# Side-chain requirements of a minibinder for an ArsR/SmtB family regulator

The target is a bacterial metalloregulator, a transcription factor of the ArsR/SmtB family.

Target sequence: MENVLKLMKALSDETKLRIMFLLLEEELCVCELESVLGMEQSRISHALRVLRESGLISERRQAKWMFYKAADLPLALKAYLTEEAETDPRSKGDRIAASELLSSDKPRSKRCPLRDKD

Starting sequence of the 72-residue minibinder: SELEELEQEIEELEEQMRQYEREFQEFIRAWQRRYGRRAAGFLRELRRQFRREKRADQRKLRALRRRARAAQ

The two are predicted to dock like this:
Amino acid sequence: MENVLKLMKALSDETKLRIMFLLLEEELCVCELESVLGMEQSRISHALRVLRESGLISERRQAKWMFYKAADLPLALKAYLTEEAETDPRSKGDRIAASELLSSDKPRSKRCPLRDKD
Amino acid sequence: SELEELEQEIEELEEQMRQYEREFQEFIRAWQRRYGRRAAGFLRELRRQFRREKRADQRKLRALRRRARAAQ
Repeated sequence: MENVLKLMKALSDETKLRIMFLLLEEELCVCELESVLGMEQSRISHALRVLRESGLISERRQAKWMFYKAADLPLALKAYLTEEAETDPRSKGDRIAASELLSSDKPRSKRCPLRDKD
Repeated sequence: SELEELEQEIEELEEQMRQYEREFQEFIRAWQRRYGRRAAGFLRELRRQFRREKRADQRKLRALRRRARAAQ
């Protein structure tokens, strides 16, 4: 009974939902999520850990960087989250900010402190 | 004593399972109200998973009760 409730609580948390909606569309690192959401890195890192442990996101290592994206979700869950992401006004704002960040002149490495630790 | 510890653990698990059932039903009700039929497939999947986990917790509870009887 506990694992389903963890999933339900994660999807009821505003911060985790905003992260989830971004990761449905983009593969992002912690610093990019921090930049888009305007939250402390520790808060973002904790949310990512809970989402990963809930099976909602997956991680990929590329050199010294960790990137996150939505996991391979059950079809009904993915359809639901996709529709919510497209209709939630906050998600629209977050996705615009992410699009602007990723299309910036600045190299992605300057936006992610984890890459600077080479 | 072992019996008293097992009886306490049984009572705590029973109460925890009742609380989880209430929280789950509250969540399902809120999501049905907000999203209606669009959430139907998602909620069906959640109910299936919740029943599976509930059966696992019921097996744990039966094992504790068996140990308590043996400790009498």

However plausible they seem, all structures and binding effects described here are computed, not measured.

## The target's N-terminus and the interface margins

The first step applies p.Glu53Met to the starting design, which serves as the template until a better one replaces it. Glu53, in the binder's second helix, hydrogen-bonds to the backbone of target Met1, Glu2, Asn3 and Val4, and rests against Met1 and Asn3. On assessment, the mutant is predicted to underperform the template by a wide margin, and it is discarded. No reliable bound arrangement emerges for it. Backbone NH groups at the start of a helix lack partners within that helix, so the glutamate probably caps them, a role that methionine cannot fill.

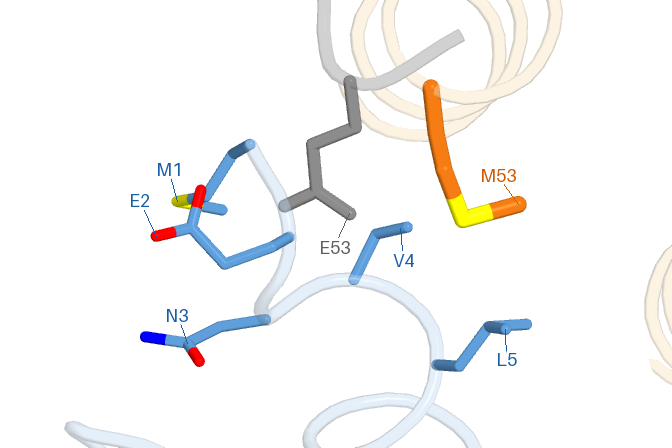
Close-up of p.Glu53Met with target Met1, Glu2, Asn3, Val4 and Leu5, showing the old side chain in gray, the new one in orange and target residues in blue. Each close-up shows one of several predicted models, with close polar atoms joined by dashes; the discussion ignores those that don't recur across predictions.

The next step, p.Gly41Pro, replaces a second-helix glycine that only grazes target Ala76. The models suggest that it may leave the binder about as potent at binding as the template, and it is not retained. Proline makes the same marginal contact with Ala76. Although proline often disrupts helices, this site appears to tolerate it, for reasons the contacts do not reveal.

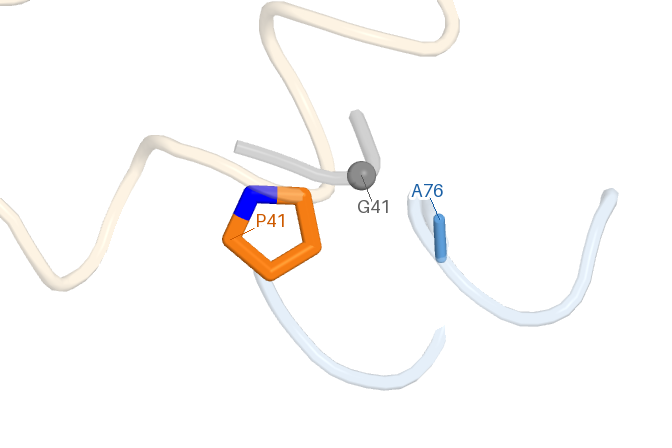
Close-up of p.Gly41Pro beside target Ala76.

The double mutation p.Glu23Tyr/p.Tyr35Leu alters the binder's first helix. Glu23 forms a salt bridge with target Lys9, while Tyr35 hydrogen-bonds to target Tyr80 and lies against both Tyr80 and Glu84. Together the mutations make predicted binding far worse, so the template stands. The mutant cannot be placed on the target with confidence. Removing polar interactions at separate sites may be responsible, as may a poor fit of either new side chain, but this step cannot apportion the blame.

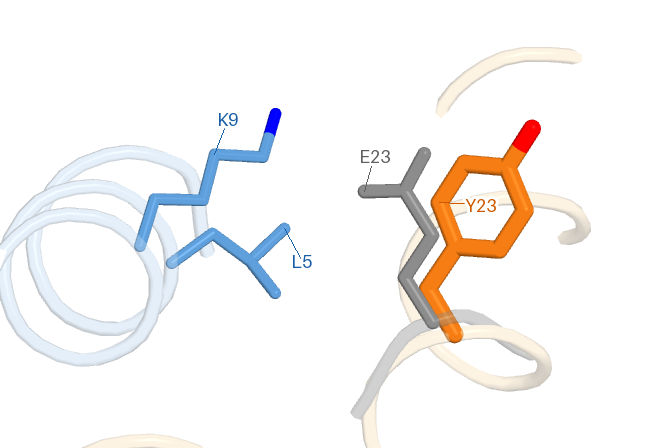
Close-up of p.Glu23Tyr with target Leu5 and Lys9, the variant being superimposed on the earlier design's pose.

With p.Glu53Lys, the binder residue that hydrogen-bonds to the backbone of target Met1 through Val4 changes from acidic to basic. The resulting binder falls far short of the template in the computed assessment and is set aside. Again, no dependable model of the complex results. Lysine cannot accept hydrogen bonds from backbone amides, and its charge is ill suited to the partially positive start of a helix. Since neutral methionine also fares badly, loss of the carboxylate is the simplest shared explanation.

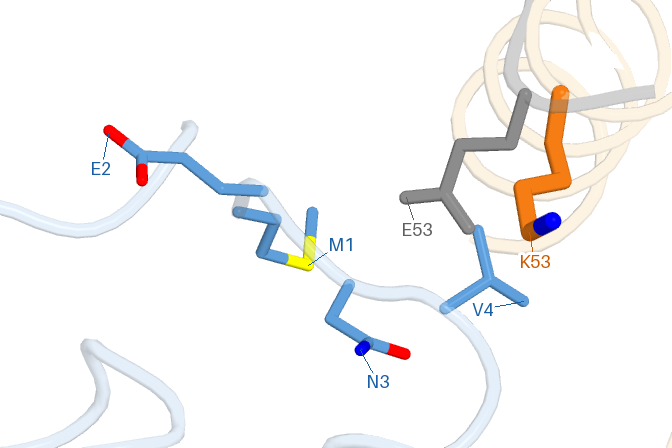
Close-up of p.Glu53Lys with target Met1, Glu2, Asn3 and Val4.

## The surface around target Ala76 and Tyr80

The step p.Phe42Leu/p.Glu45Trp changes neighbouring turns of the binder's second helix. Phe42 lies against target Ala76, Leu77 and Tyr80, whereas Glu45 has no persistent partner on the target. By prediction, the pair may render the binder more potent at binding, and this design becomes the template.

Leu42 keeps the contacts with Leu77 and Tyr80, while Trp45 takes over Ala76 and reaches target Leu7 and Pro74. Elsewhere, binder Tyr35 loses its packing against target Glu84, as does binder Gln49 against target Val4. The broad indole ring plausibly covers nonpolar surface that glutamate leaves unused, with the smaller leucine perhaps making room, although neither mutation is tested alone.

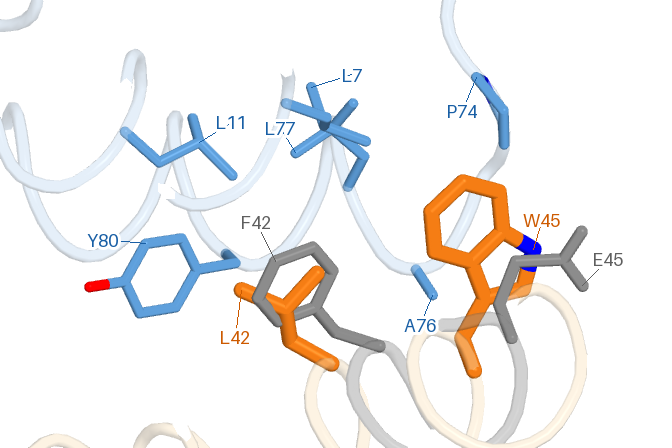
Close-up of p.Phe42Leu/p.Glu45Trp with target Leu7, Leu11, Pro74, Ala76, Leu77 and Tyr80.

The mutation p.Gln8Glu adds a negative charge at a first-helix position that makes no lasting contact with the target. It makes no appreciable difference to modelled binding and is not carried forward. The glutamate likewise stays clear of the target, which probably explains why the charge matters so little.

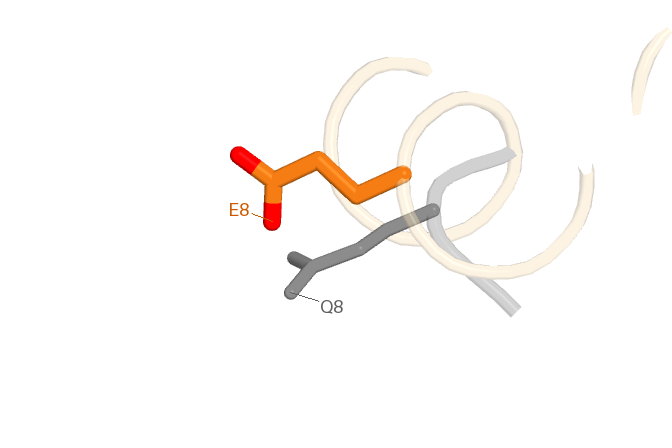
Close-up of p.Gln8Glu, with no target residue near enough to be drawn.

In p.Trp31Tyr, one aromatic residue replaces another in the binder's first helix. In the current template, Trp31 contacts target Met8, Leu11 and Tyr80 and hydrogen-bonds to Tyr80. When assessed, the mutant underperforms the template in predicted binding, so tryptophan stays. Tyr31 preserves both the packing and the hydrogen bond with Tyr80 but no longer engages Met8 or Leu11. The larger ring system thus seems valuable because it bridges two helical segments of the target.

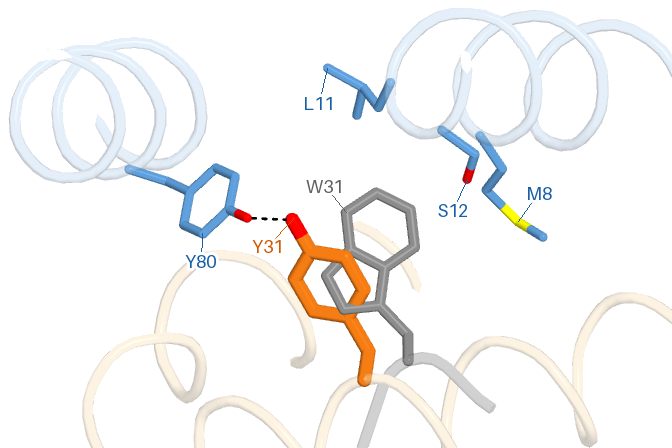
Close-up of p.Trp31Tyr with target Met8, Leu11, Ser12 and Tyr80.

One turn further along the binder, p.Tyr35Ala truncates a residue that by now only brushes target Tyr80 and Glu84. The mutation is expected to render the binder more potent at binding than the template, and it is adopted. Ala35 itself makes only slight contact with Tyr80, but binder Ala39 now settles against that ring. A likely reading is that the tyrosine contributes little in this background and that removing its bulk lets the binder fit more closely around Tyr80.

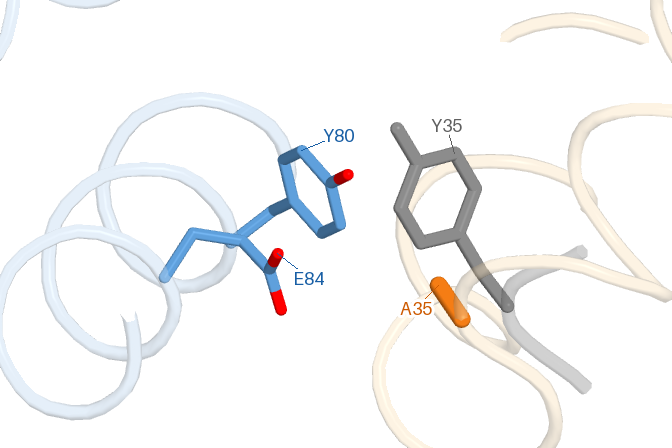
Close-up of p.Tyr35Ala with target Tyr80 and Glu84.

## Along the target's N-terminal helix

The mutation p.Glu23Arg reverses the charge of a binder residue that rests on target Leu5 and forms a salt bridge with target Lys9. It makes the design bind worse in the prediction and is rejected. Arg23 still touches Leu5, but now places a positive charge close to Lys9. Exchanging attraction for repulsion is the probable cost, and is consistent with the poor showing of the earlier double mutant that also lacks Glu23.

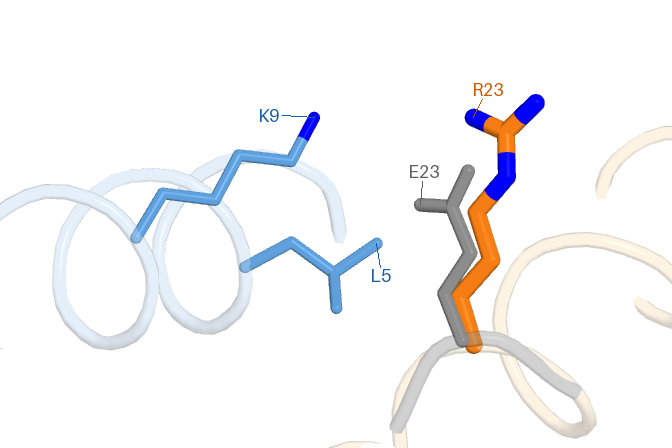
Close-up of p.Glu23Arg with target Leu5 and Lys9.

Next, p.Leu46Phe enlarges a second-helix residue whose partner is target Met8. On assessment, this binder is predicted to outperform the template and takes its place. Phe46 retains Met8 and adds target Leu7. Binder Ala35 now sits against target Tyr80, and binder Gln49 regains target Val4, while binder Phe24 loses its contact with Val4. The aromatic ring probably fills the nonpolar space beside Leu7 and Met8 more completely than leucine does.

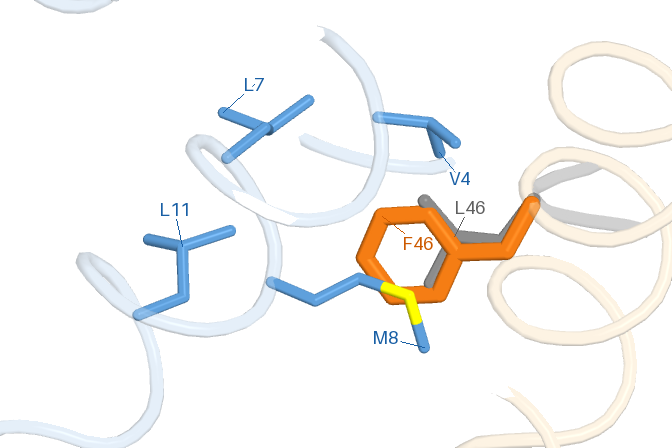
Close-up of p.Leu46Phe with target Val4, Leu7, Met8 and Leu11.

The step p.Glu15Arg reverses a charge in the binder's first helix, at a residue with no stable target contact. According to the models, it may leave binding potency about equal to that of the template, which is kept. Arg15 finds no partner either. Comparison with p.Glu23Arg suggests that the effect of a charge reversal here depends more on its immediate neighbours than on the binder's net charge.

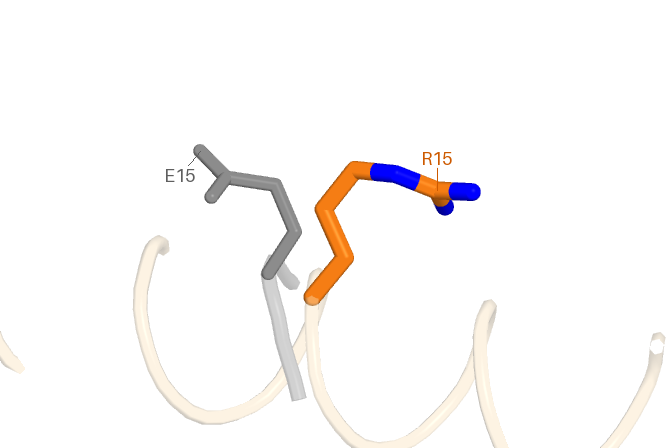
Close-up of p.Glu15Arg, with no target residue within drawing distance.

In p.Phe24Gln, a polar amide replaces a first-helix ring that lies across target Leu5 and Met8. The mutation makes computed binding far worse and is discarded. Gln24 scarcely reaches Leu5 and leaves Met8. Binder Phe50 picks up Met8, binder Trp31 trades its hydrogen bond with target Tyr80 for one with Ser12, and binder Ala35 and Arg38 lose their packing against target Tyr80 and Glu83, respectively. Such dispersed changes suggest that Phe24 both buries nonpolar surface and helps to seat the rest of the interface.

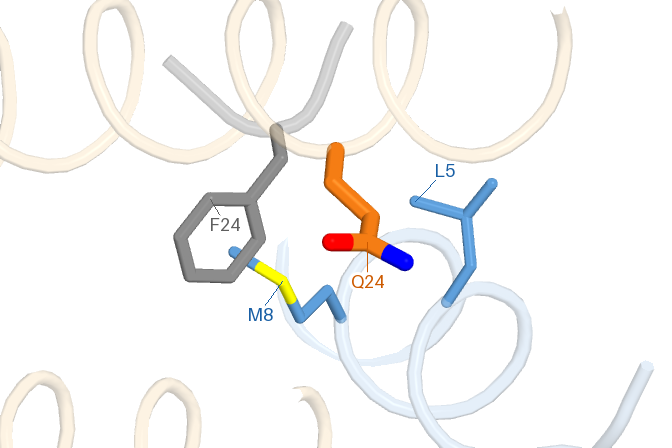
Close-up of p.Phe24Gln with target Leu5 and Met8.

The mutation p.Phe46Glu substitutes an acid for the binder ring that contacts target Leu7 and Met8. Assessed against the template, the mutant is predicted to perform much worse, and Phe46 remains. Glu46 touches target Val4 and Met8 but not Leu7. Binder Phe24 exchanges target Leu5 for Val4, binder Met17 loses target Met1, and the hydrogen bond from binder Trp31 to target Tyr80 disappears. Burying a charge without a partner is probably costly, and the order of phenylalanine, then leucine, then glutamate fits a preference for hydrophobic bulk.

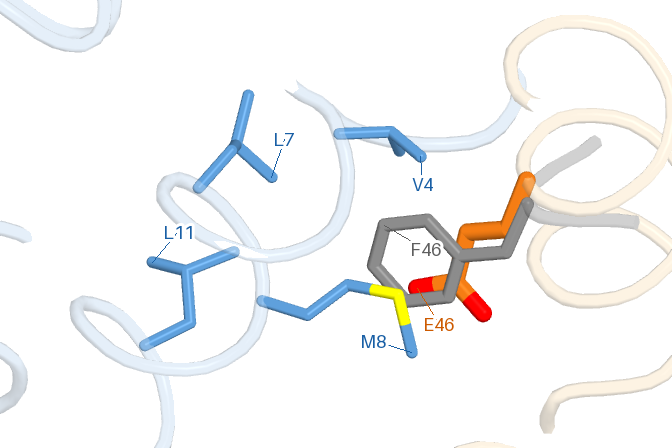
Close-up of p.Phe46Glu with target Val4, Leu7, Met8 and Leu11.

## Packing around target Met1, Met8 and Tyr80

The step p.Ile28Val/p.Ala35Gly removes a carbon from each of two first-helix residues. Binder Ile28 contacts target Met8, and binder Ala35 contacts target Tyr80. The prediction is that the pair may render the binder less potent at binding, so neither mutation is kept.

Neither Val28 nor Gly35 maintains contact with the target, and binder Trp31 loses both Met8 and its hydrogen bond to Tyr80. Binder Arg38 moves against Tyr80 and switches its salt bridge from target Glu84 to Glu83, while binder Phe46 gains target Leu11. The shortened residues probably leave gaps, and glycine may also loosen the helix, but their separate effects are unresolved.

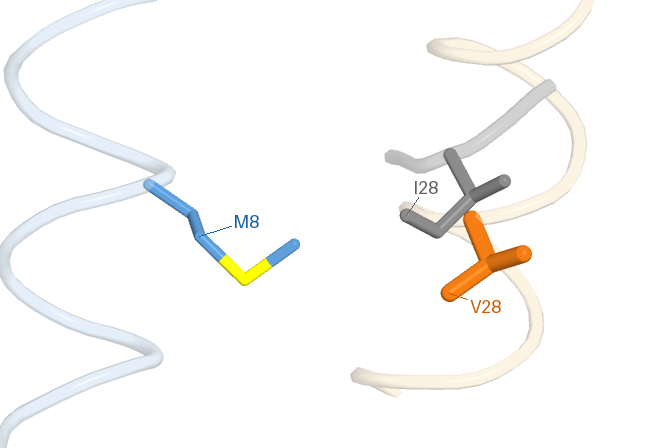
Close-up of p.Ile28Val beside target Met8.

With p.Phe50Trp, a larger aromatic residue enters a second-helix site that contacts target Met1, Val4 and Leu5. The mutant is modelled to bind much as the template does and is not adopted. Trp50 has the same partners. Binder Phe24 gains Val4 as binder Gln49 loses it, binder Ala35 loses its packing against target Tyr80, and binder Glu53 gives up its hydrogen bond to the backbone of target Glu2. The site appears to accommodate the extra bulk without profiting from it.

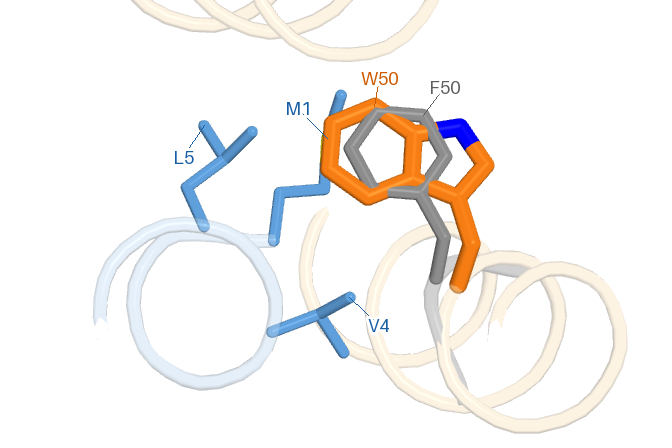
Close-up of p.Phe50Trp with target Met1, Val4 and Leu5.

The double mutation p.Leu42Phe/p.Lys54Trp restores one original residue and introduces a tryptophan further along the binder's second helix. Leu42 lies against target Leu77 and Tyr80, and Lys54 against target Met1. The pair makes predicted binding far worse, leaving the template unchanged.

The binder shifts on the target, with Phe42 adding target Leu81 to its partners and Trp54 making no sustained contact. Binder Trp31 now reaches target Leu17 and Glu84 and hydrogen-bonds to the backbone of Leu11. Meanwhile, binder Tyr20 loses target Glu2, and binder Phe24 and Phe27 both lose target Leu5. The displacement probably weakens the hold on the target's N-terminal helix, though it cannot be assigned to either mutation alone.

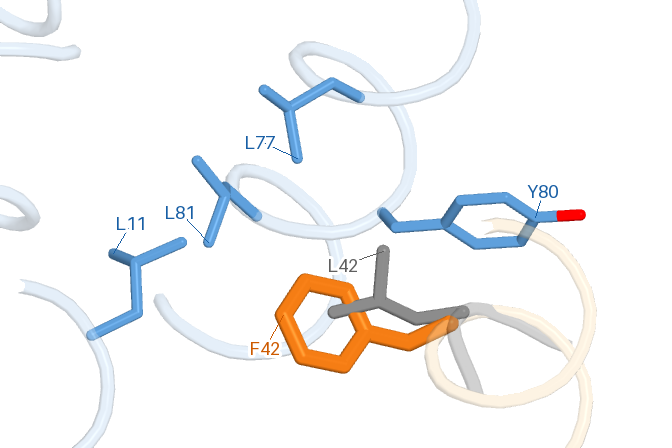
Close-up of p.Leu42Phe with target Leu11, Leu77, Tyr80 and Leu81, the old binder being superimposed on the new pose.

## The interface as a whole

The best design overall carries p.Tyr35Ala/p.Phe42Leu/p.Glu45Trp/p.Leu46Phe. It is predicted to bind far better than the starting design, and its interface is modelled with confidence.

Final sequence: SELEELEQEIEELEEQMRQYEREFQEFIRAWQRRAGRRAAGLLRWFRRQFRREKRADQRKLRALRRRARAAQ

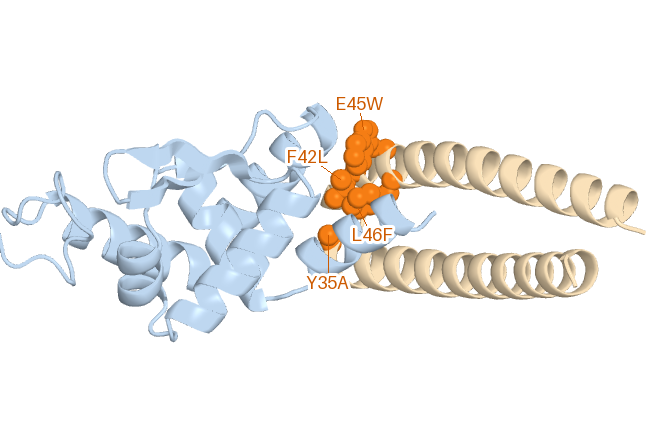
The whole final complex, with the target in pale blue, the binder in pale orange and the side chains that differ from the start as orange spheres.

The predictions favour a binder that combines a polar anchor with broad hydrophobic coverage. The anchor is binder Glu53, which hydrogen-bonds to the backbone of target Met1 through Val4, accompanied by binder Asp57 at Met1. Along the same target helix, Val4, Leu5, Leu7 and Met8 are well served by aromatic residues at binder positions 24, 46 and 50, the last accepting phenylalanine or tryptophan about equally. Binder Met17, Tyr20 and Phe27 also contact this end of the target, although, like Asp57, they are not tested by mutation.

Around target Tyr80, the models prefer a binder tryptophan at position 31 that also reaches Met8 and Leu11, and a small alanine rather than tyrosine at position 35. Binder Leu42 and Trp45 are favoured as a pair, together covering target Leu7, Pro74, Ala76, Leu77 and Tyr80. Glutamate is preferred over arginine at binder position 23, even though its salt bridge with target Lys9 is not evident in the final model. Binder positions 8 and 15, outside the interface, tolerate the charge changes tried.

The predictions argue against removing the carboxylate at binder position 53, placing a positive charge beside target Lys9, or introducing polar residues at binder positions 24 and 46. They also disfavour trimming binder Ile28 and Ala35 together, or enlarging Leu42 and Lys54 together.